Antibody Fv variants against a DUF327 domain-containing protein

The site posed a problem of mixed chemistry. It lay on the helices of a DUF327 domain-containing protein from Bacillaceae, where acidic, basic and amide side chains were interspersed with leucines, valines and a tyrosine. Covering such a surface frees its nonpolar groups from water, but it also strips water from polar groups, which then need new partners.

The target sequence, possibly one domain of the full protein: MEINKIANSPPVSSGKKAAPPLSPSVSFAELAAREQEKLRHERLRQLADDIERQGKKLAESRTVDDLRRYKQLVRQLLDEAVNHGLKLTEQYGFHWSGRSRVYHIVKTIDQKLLDVTNAVLEHERPRVDLLQALGEIQGLIVNLYT

The starting antibody Fv: VH: QVQLQESGPGLVKPSETLSLTCTVSGFSINSYGVHWVRQAPGKGLEWLGVILSSLNTNYNTPFTSRLTISVDTSKNQFSLKLSSVTAADTAVYYCARSYIGAFDHWGQGTLVTVSS VL: EIVLTQSPDFQSVTPKEKVTITCRASQSVSEWLHWYQQKPDQSPKLLIKHATTLASGIPSRFSGSGSGTDFTLTINSLEAEDAATYYCQQGFSYPLTFGQGTKLEIK

Every structure and binding outcome here came from prediction, and nothing was measured. Binder residues are marked HC for the heavy chain or LC for the light chain, and unmarked residues belong to the target. Numbering runs sequentially along each chain and follows no antibody scheme. Each trial was made on the working design, meaning the best variant up to that point.

Trial 1. The swap was LC Trp32→Phe in CDR-L1, where the tryptophan rested against the target's Tyr103. By the model's reckoning, this variant was a far weaker binder than the working design, and it was dropped. It could not be placed reliably on the target, so there were no new contacts to read. Phenylalanine is also aromatic, which suggested that the size or polarity of the indole mattered.

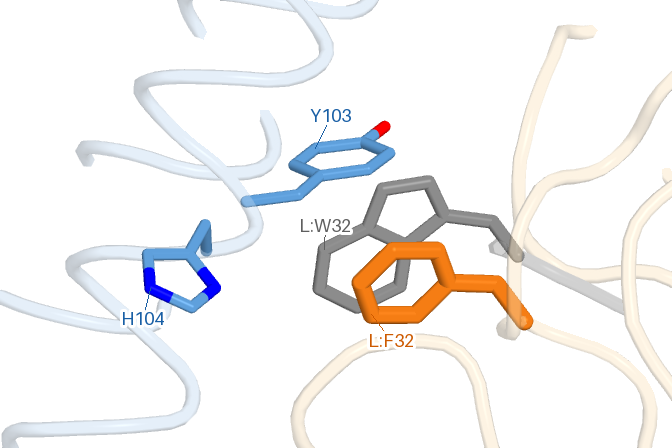
LC Trp32→Phe beside Tyr103 and His104, with the old side chain in gray, the new one in orange and target residues in blue. Here and below, any dashes link polar atoms that lie close in one sampled model; the discussion ignores those that don't recur across predictions.

Trial 2. HC Tyr99→Val in CDR-H3 was paired with LC Tyr94→Glu in CDR-L3. The HC tyrosine lay against Arg75 and Asp110 and hydrogen-bonded to the latter, while the LC tyrosine touched Leu86 and Glu90. Predicted affinity fell steeply relative to the working design, and neither swap was kept. No dependable binding geometry emerged. Valine has no hydroxyl for Asp110, and a glutamate might have been repelled by Glu90, but their shares of the loss could not be separated.

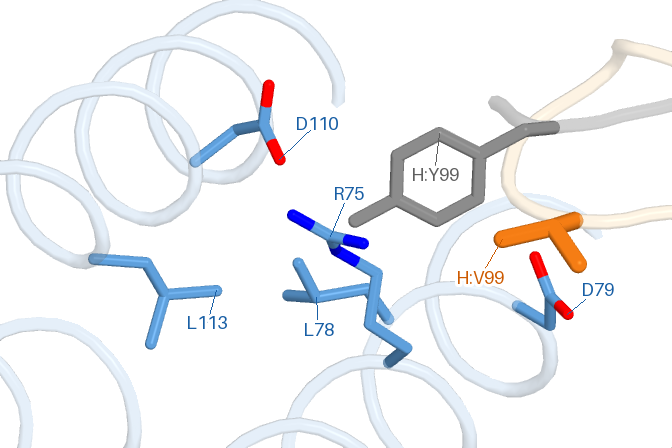
HC Tyr99→Val among Arg75, Leu78, Asp79, Asp110 and Leu113.

Trial 3. This trial combined HC Ile100→Asp in CDR-H3 with LC Phe92→Leu in CDR-L3. The isoleucine sat among Leu78, Val82, Val106 and Asp110, and the phenylalanine met Thr89, Arg99 and Tyr103. With both swaps present, the binder's hold was predicted to loosen greatly, so the working design stood. The variant's placement was uncertain. A carboxylate in a nonpolar patch beside Asp110 was a plausible cause, though losing the LC ring could also have contributed.

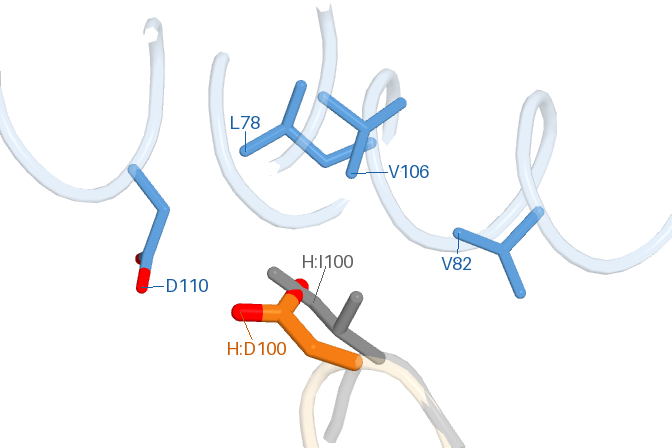
HC Ile100→Asp, laid onto the earlier design's pose, with Leu78, Val82, Val106 and Asp110.

Trial 4. LC Trp32→Tyr put a phenol where the indole had touched Tyr103. In terms of predicted binding, this was a step backward from the working design, and the tryptophan stayed. The model settled on no trustworthy pose. The loss was milder than with phenylalanine, perhaps because the hydroxyl restored some reach or polarity, but there were no contacts to confirm that.

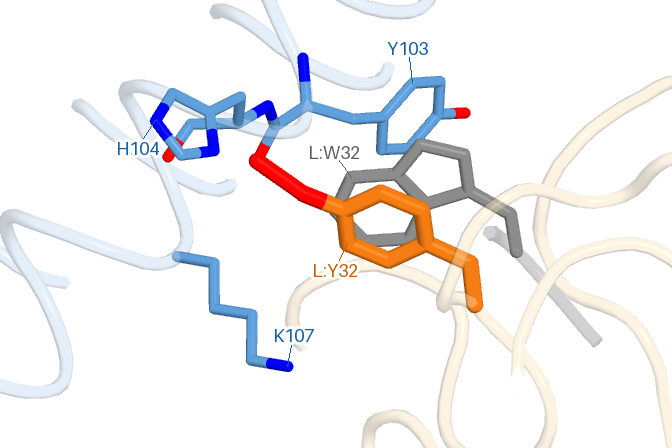
LC Trp32→Tyr near Tyr103, His104 and Lys107.

Trial 5. LC Tyr94→Leu replaced the CDR-L3 ring that lay along Leu86 and Glu90. If this swap was made, the binder was expected to bind far worse, and it was set aside. The resulting complex was too uncertain to interpret. Nonpolar character alone seemed insufficient here, possibly because a branched side chain fitted poorly where a flat ring had been.

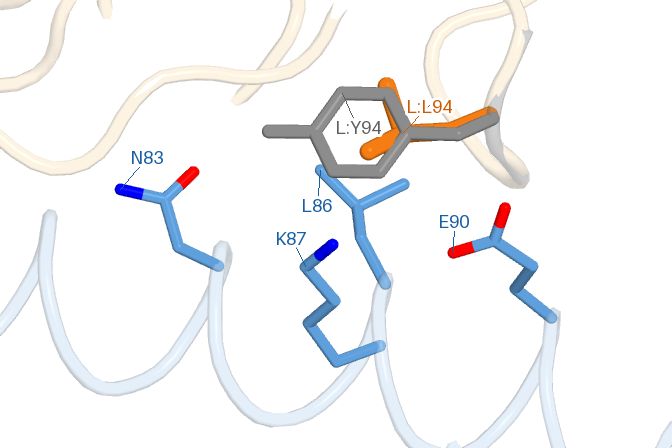
LC Tyr94→Leu, superposed on the earlier design's pose, with Asn83, Leu86, Lys87 and Glu90.

Trial 6. LC Gly91→Ser added a small side chain in CDR-L3, where the glycine only grazed Leu86. Against the target, this made for a better predicted binder, which became the working design. The backbone of LC Ser91 hydrogen-bonded to Arg99. Farther away, the HC Ser53 backbone gained a hydrogen bond to Asp79, and HC Ser54 came against Glu80. Since the new local bond used the main chain, serine may have helped by restricting a loop that glycine had left flexible.

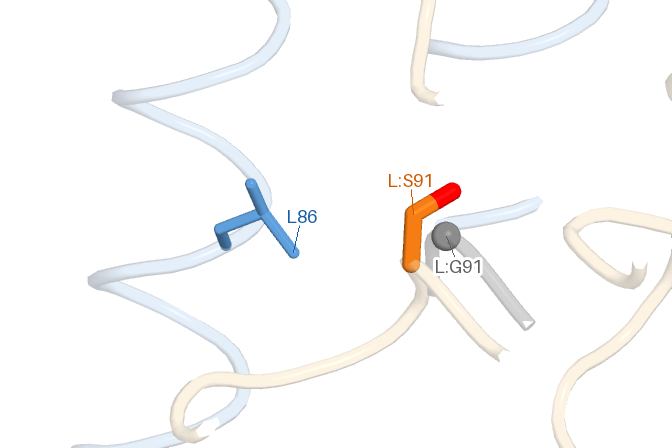
LC Gly91→Ser next to Leu86.

Trial 7. LC Tyr94→Ser shortened a side chain that now hydrogen-bonded to Asn83 and rested on Leu86 and Lys87. The model reckoned this variant a weaker binder than the working design, and it was not kept. The serine hardly reached Leu86. HC Ser28 and HC Ser31 also lost their contacts with Gln72, and HC Ser54 left Glu80. A hydroxyl without the ring was probably too short to bridge to the helix.

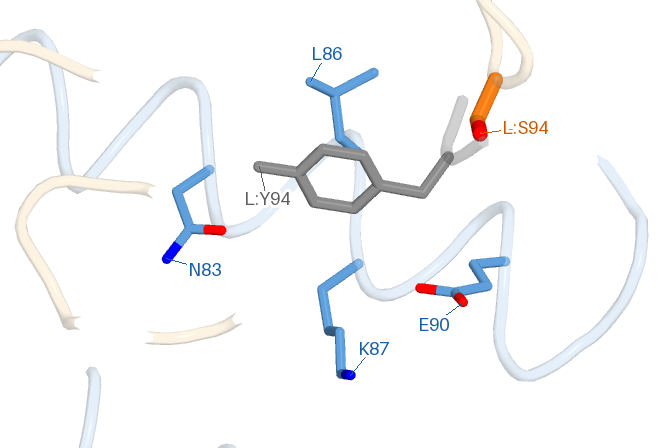
LC Tyr94→Ser with Asn83, Leu86, Lys87 and Glu90.

Trial 8. HC Leu52→Met changed a CDR-H2 residue that leaned on Asn83. Computed affinity stayed about level with that of the working design, which kept its leucine. The methionine touched Asp79 as well as Asn83. Extra nonpolar contact with these polar side chains apparently offered little.

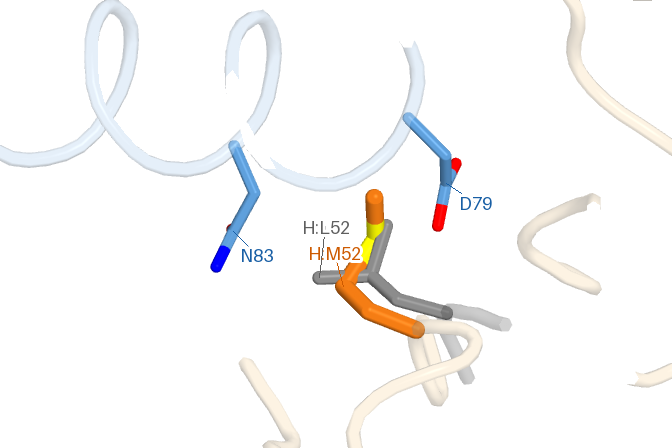
HC Leu52→Met beside Asp79 and Asn83.

Trial 9. HC Ile100→Arg altered the CDR-H3 residue then in contact with Val106 and Asp110. With the arginine present, the modelled hold on the target loosened sharply, and the isoleucine was retained. No reliable pose was found. Although arginine could in principle pair with Asp110, its length and charge probably suited the nonpolar surroundings poorly, and Lys107 was close by. The aspartate in trial 3 fitted the same reading, though it had not been tested alone.

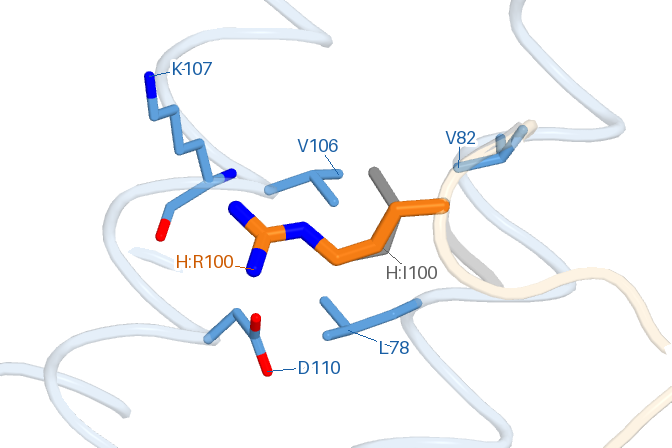
HC Ile100→Arg, placed on the earlier design's pose, with Leu78, Val82, Val106, Lys107 and Asp110.

Trial 10. HC Gly33→Ser in CDR-H1 came together with LC Thr53→Asp in CDR-L2. The glycine's backbone hydrogen-bonded to Asp79, while the threonine had no lasting contact with the target. In terms of computed binding, the pair was an improvement over the working design, and both swaps were carried forward. HC Ser33 hydrogen-bonded to Asp79 and Asn83, and LC Asp53 formed a salt bridge with Lys107. LC Leu96 also reached Leu86, while the HC Ser53 and HC Ser54 contacts from trial 6 disappeared. Each swap supplied a complementary polar partner, so either or both could have produced the gain.

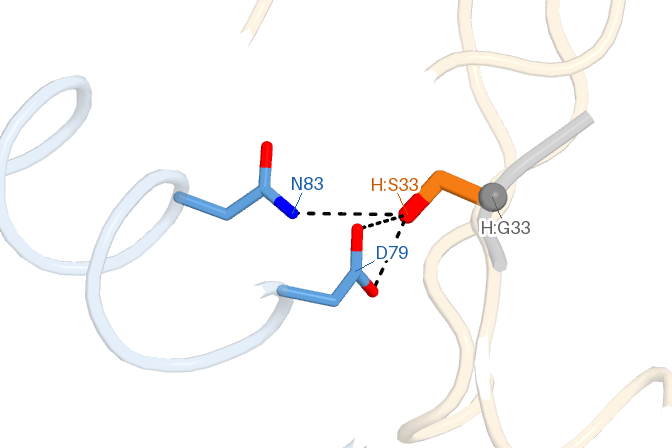
HC Gly33→Ser with Asp79 and Asn83.

Trial 11. LC Ser30→Gly removed a CDR-L1 side chain at a position that only brushed the target's Ser100. With this swap made, the binder was expected to bind about equally well, and the working design was left unchanged. The glycine made no consistent contact. This position probably lay at the rim of the interface and contributed little.

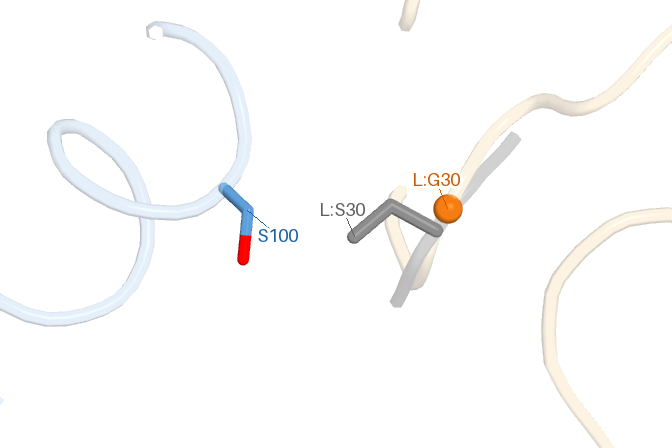
LC Ser30→Gly near the target's Ser100.

Trial 12. LC Tyr94→Val replaced a tyrosine that hydrogen-bonded to Asn83 and lay against Leu86 and Glu90. The swap made for a far worse predicted binder and was discarded. Valine still touched Leu86 and Glu90, but the hydrogen bond was gone, the Fv shifted, and LC Phe92 came away from Thr89. Both valine and leucine had cost more than serine, albeit on different working designs, which hinted that branched aliphatic shapes disturbed the seating of CDR-L3.

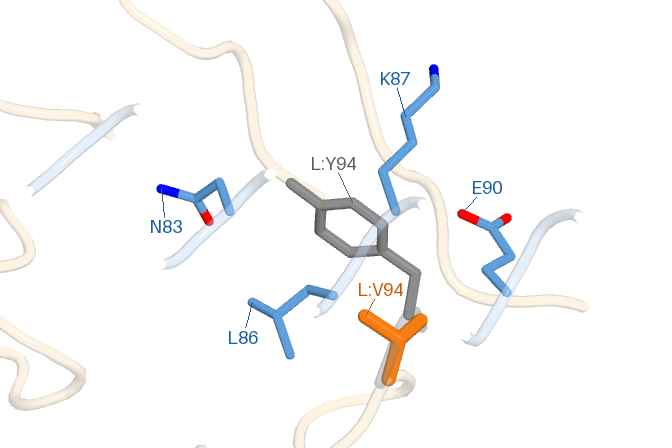
LC Tyr94→Val among Asn83, Leu86, Lys87 and Glu90.

Trial 13. HC Ser33→Val exchanged the CDR-H1 residue that hydrogen-bonded to Asp79 and Asn83. By the model's reckoning, the variant bound far more weakly than the working design, so the serine remained. Valine scarcely met either partner, and the binder moved. HC Tyr99 and HC Ile100 gained contacts around Leu78 and Asp79, but HC Ser28 and HC Ser31 lost Gln72, and LC Trp32 lost Arg99. A branched nonpolar group probably crowded this polar spot. That did not settle the credit for trial 10, since valine added bulk that glycine never had.

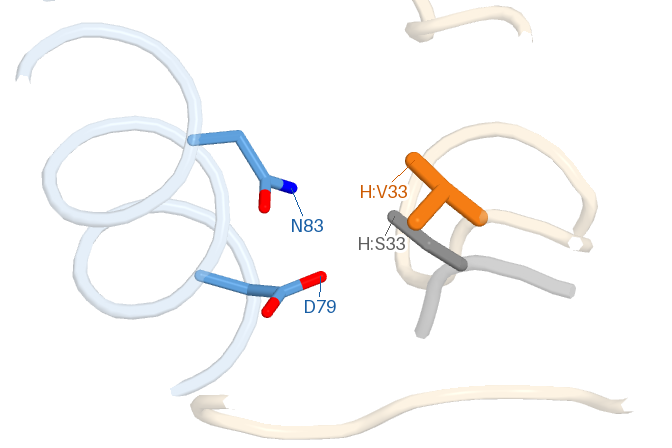
HC Ser33→Val beside Asp79 and Asn83.

Trial 14. LC Trp32→Phe was tried on the current working design, in which the indole spanned Val82, Arg99 and Tyr103. Modelled affinity fell, and the tryptophan was kept. Phenylalanine reached only Tyr103, and the binder sat differently. LC Glu31 and LC His50 parted from Tyr103, as did LC Leu96 from Leu86. The loss was smaller than in trial 1, perhaps cushioned by the swaps adopted since, but the broad indole still seemed to cover a surface that a single ring could not.

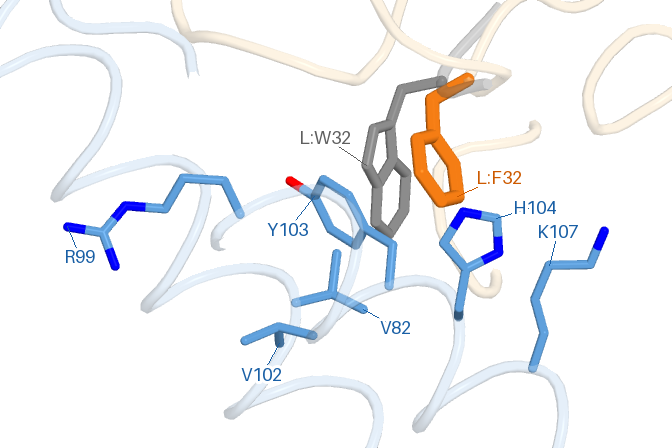
LC Trp32→Phe with Val82, Arg99, Tyr103 and neighbouring target residues.

Trial 15. HC Leu52→Thr put a smaller, more polar side chain where the leucine touched Asn83. Provided the threonine was present, the binder's hold was predicted to tighten, and this variant became the working design. HC Thr52 still touched Asn83, and the gains appeared next door. HC Ser53 settled against Asp79 with a backbone hydrogen bond, and HC Ser54 hydrogen-bonded to Glu80, although LC Tyr94 lost its bond to Asn83. The shorter side chain may have let CDR-H2 approach the acidic residues more closely than leucine or methionine allowed.

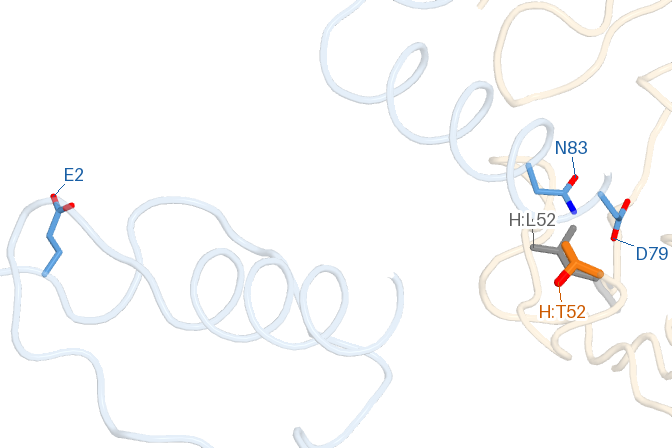
HC Leu52→Thr with Glu2, Asp79 and Asn83.

Trial 16. LC Ser91→Trp placed an indole at the CDR-L3 position whose backbone hydrogen-bonded to Arg99. For predicted binding, this was a step back from the working design, and the serine stayed. The tryptophan kept the backbone bond and pressed against Leu86. HC Ser28 gained a hydrogen bond to Gln72, while LC His50 lost touch with Lys107. These contacts did not clearly explain the decline, though crowding by the large ring was possible.

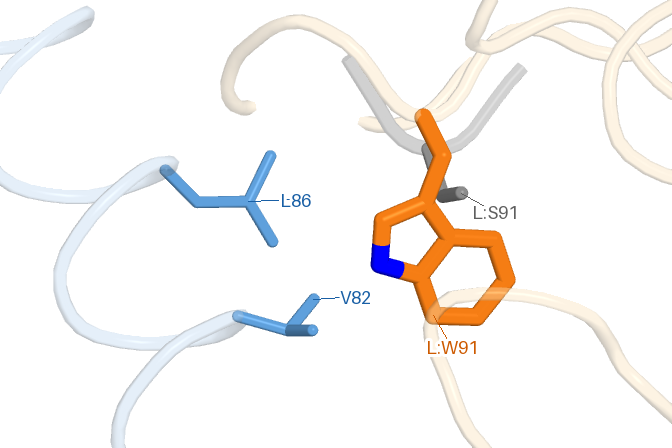
LC Ser91→Trp near Val82 and Leu86.

The best design in the series was the one from trial 15, carrying HC Gly33→Ser, HC Leu52→Thr, LC Thr53→Asp and LC Gly91→Ser. It was predicted to bind far better than the start, and its interface was modelled with confidence.

Its sequence: VH: QVQLQESGPGLVKPSETLSLTCTVSGFSINSYSVHWVRQAPGKGLEWLGVITSSLNTNYNTPFTSRLTISVDTSKNQFSLKLSSVTAADTAVYYCARSYIGAFDHWGQGTLVTVSS VL: EIVLTQSPDFQSVTPKEKVTITCRASQSVSEWLHWYQQKPDQSPKLLIKHATDLASGIPSRFSGSGSGTDFTLTINSLEAEDAATYYCQQSFSYPLTFGQGTKLEIK

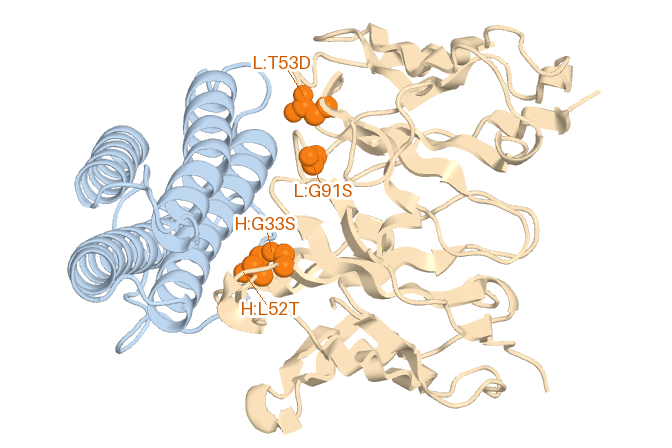
The whole final complex, with the target in pale blue, the binder in pale orange and the side chains that differ from the start as orange spheres.

For this target, the predictions favored large aromatic and nonpolar side chains on the exposed hydrophobic patches. The best supported were LC Trp32 across Val82, Arg99 and Tyr103, LC Tyr94 along Leu86, Lys87 and Glu90, and HC Ile100 against Val106 and Asp110. At LC Tyr94 the ring appeared to matter more than the bond to Asn83, which the best design lacked. HC Tyr99 at Arg75 and Asp110 and LC Phe92 at Thr89 and Arg99 also stayed in the interface, but neither was varied alone.

Around these, the predictions favored small polar residues. HC Ser33, HC Thr52, HC Ser53 and HC Ser54 faced the stretch bearing Asp79, Glu80 and Asn83, while LC Ser91 offered its backbone to Arg99. LC Asp53 gave Lys107 an opposite charge, although its own contribution was never isolated. The changes to avoid, by the same predictions, were a smaller ring at LC 32, loss of the ring at LC 94, charge at HC 100, a branched nonpolar group at HC 33 and a bulky one at LC 91.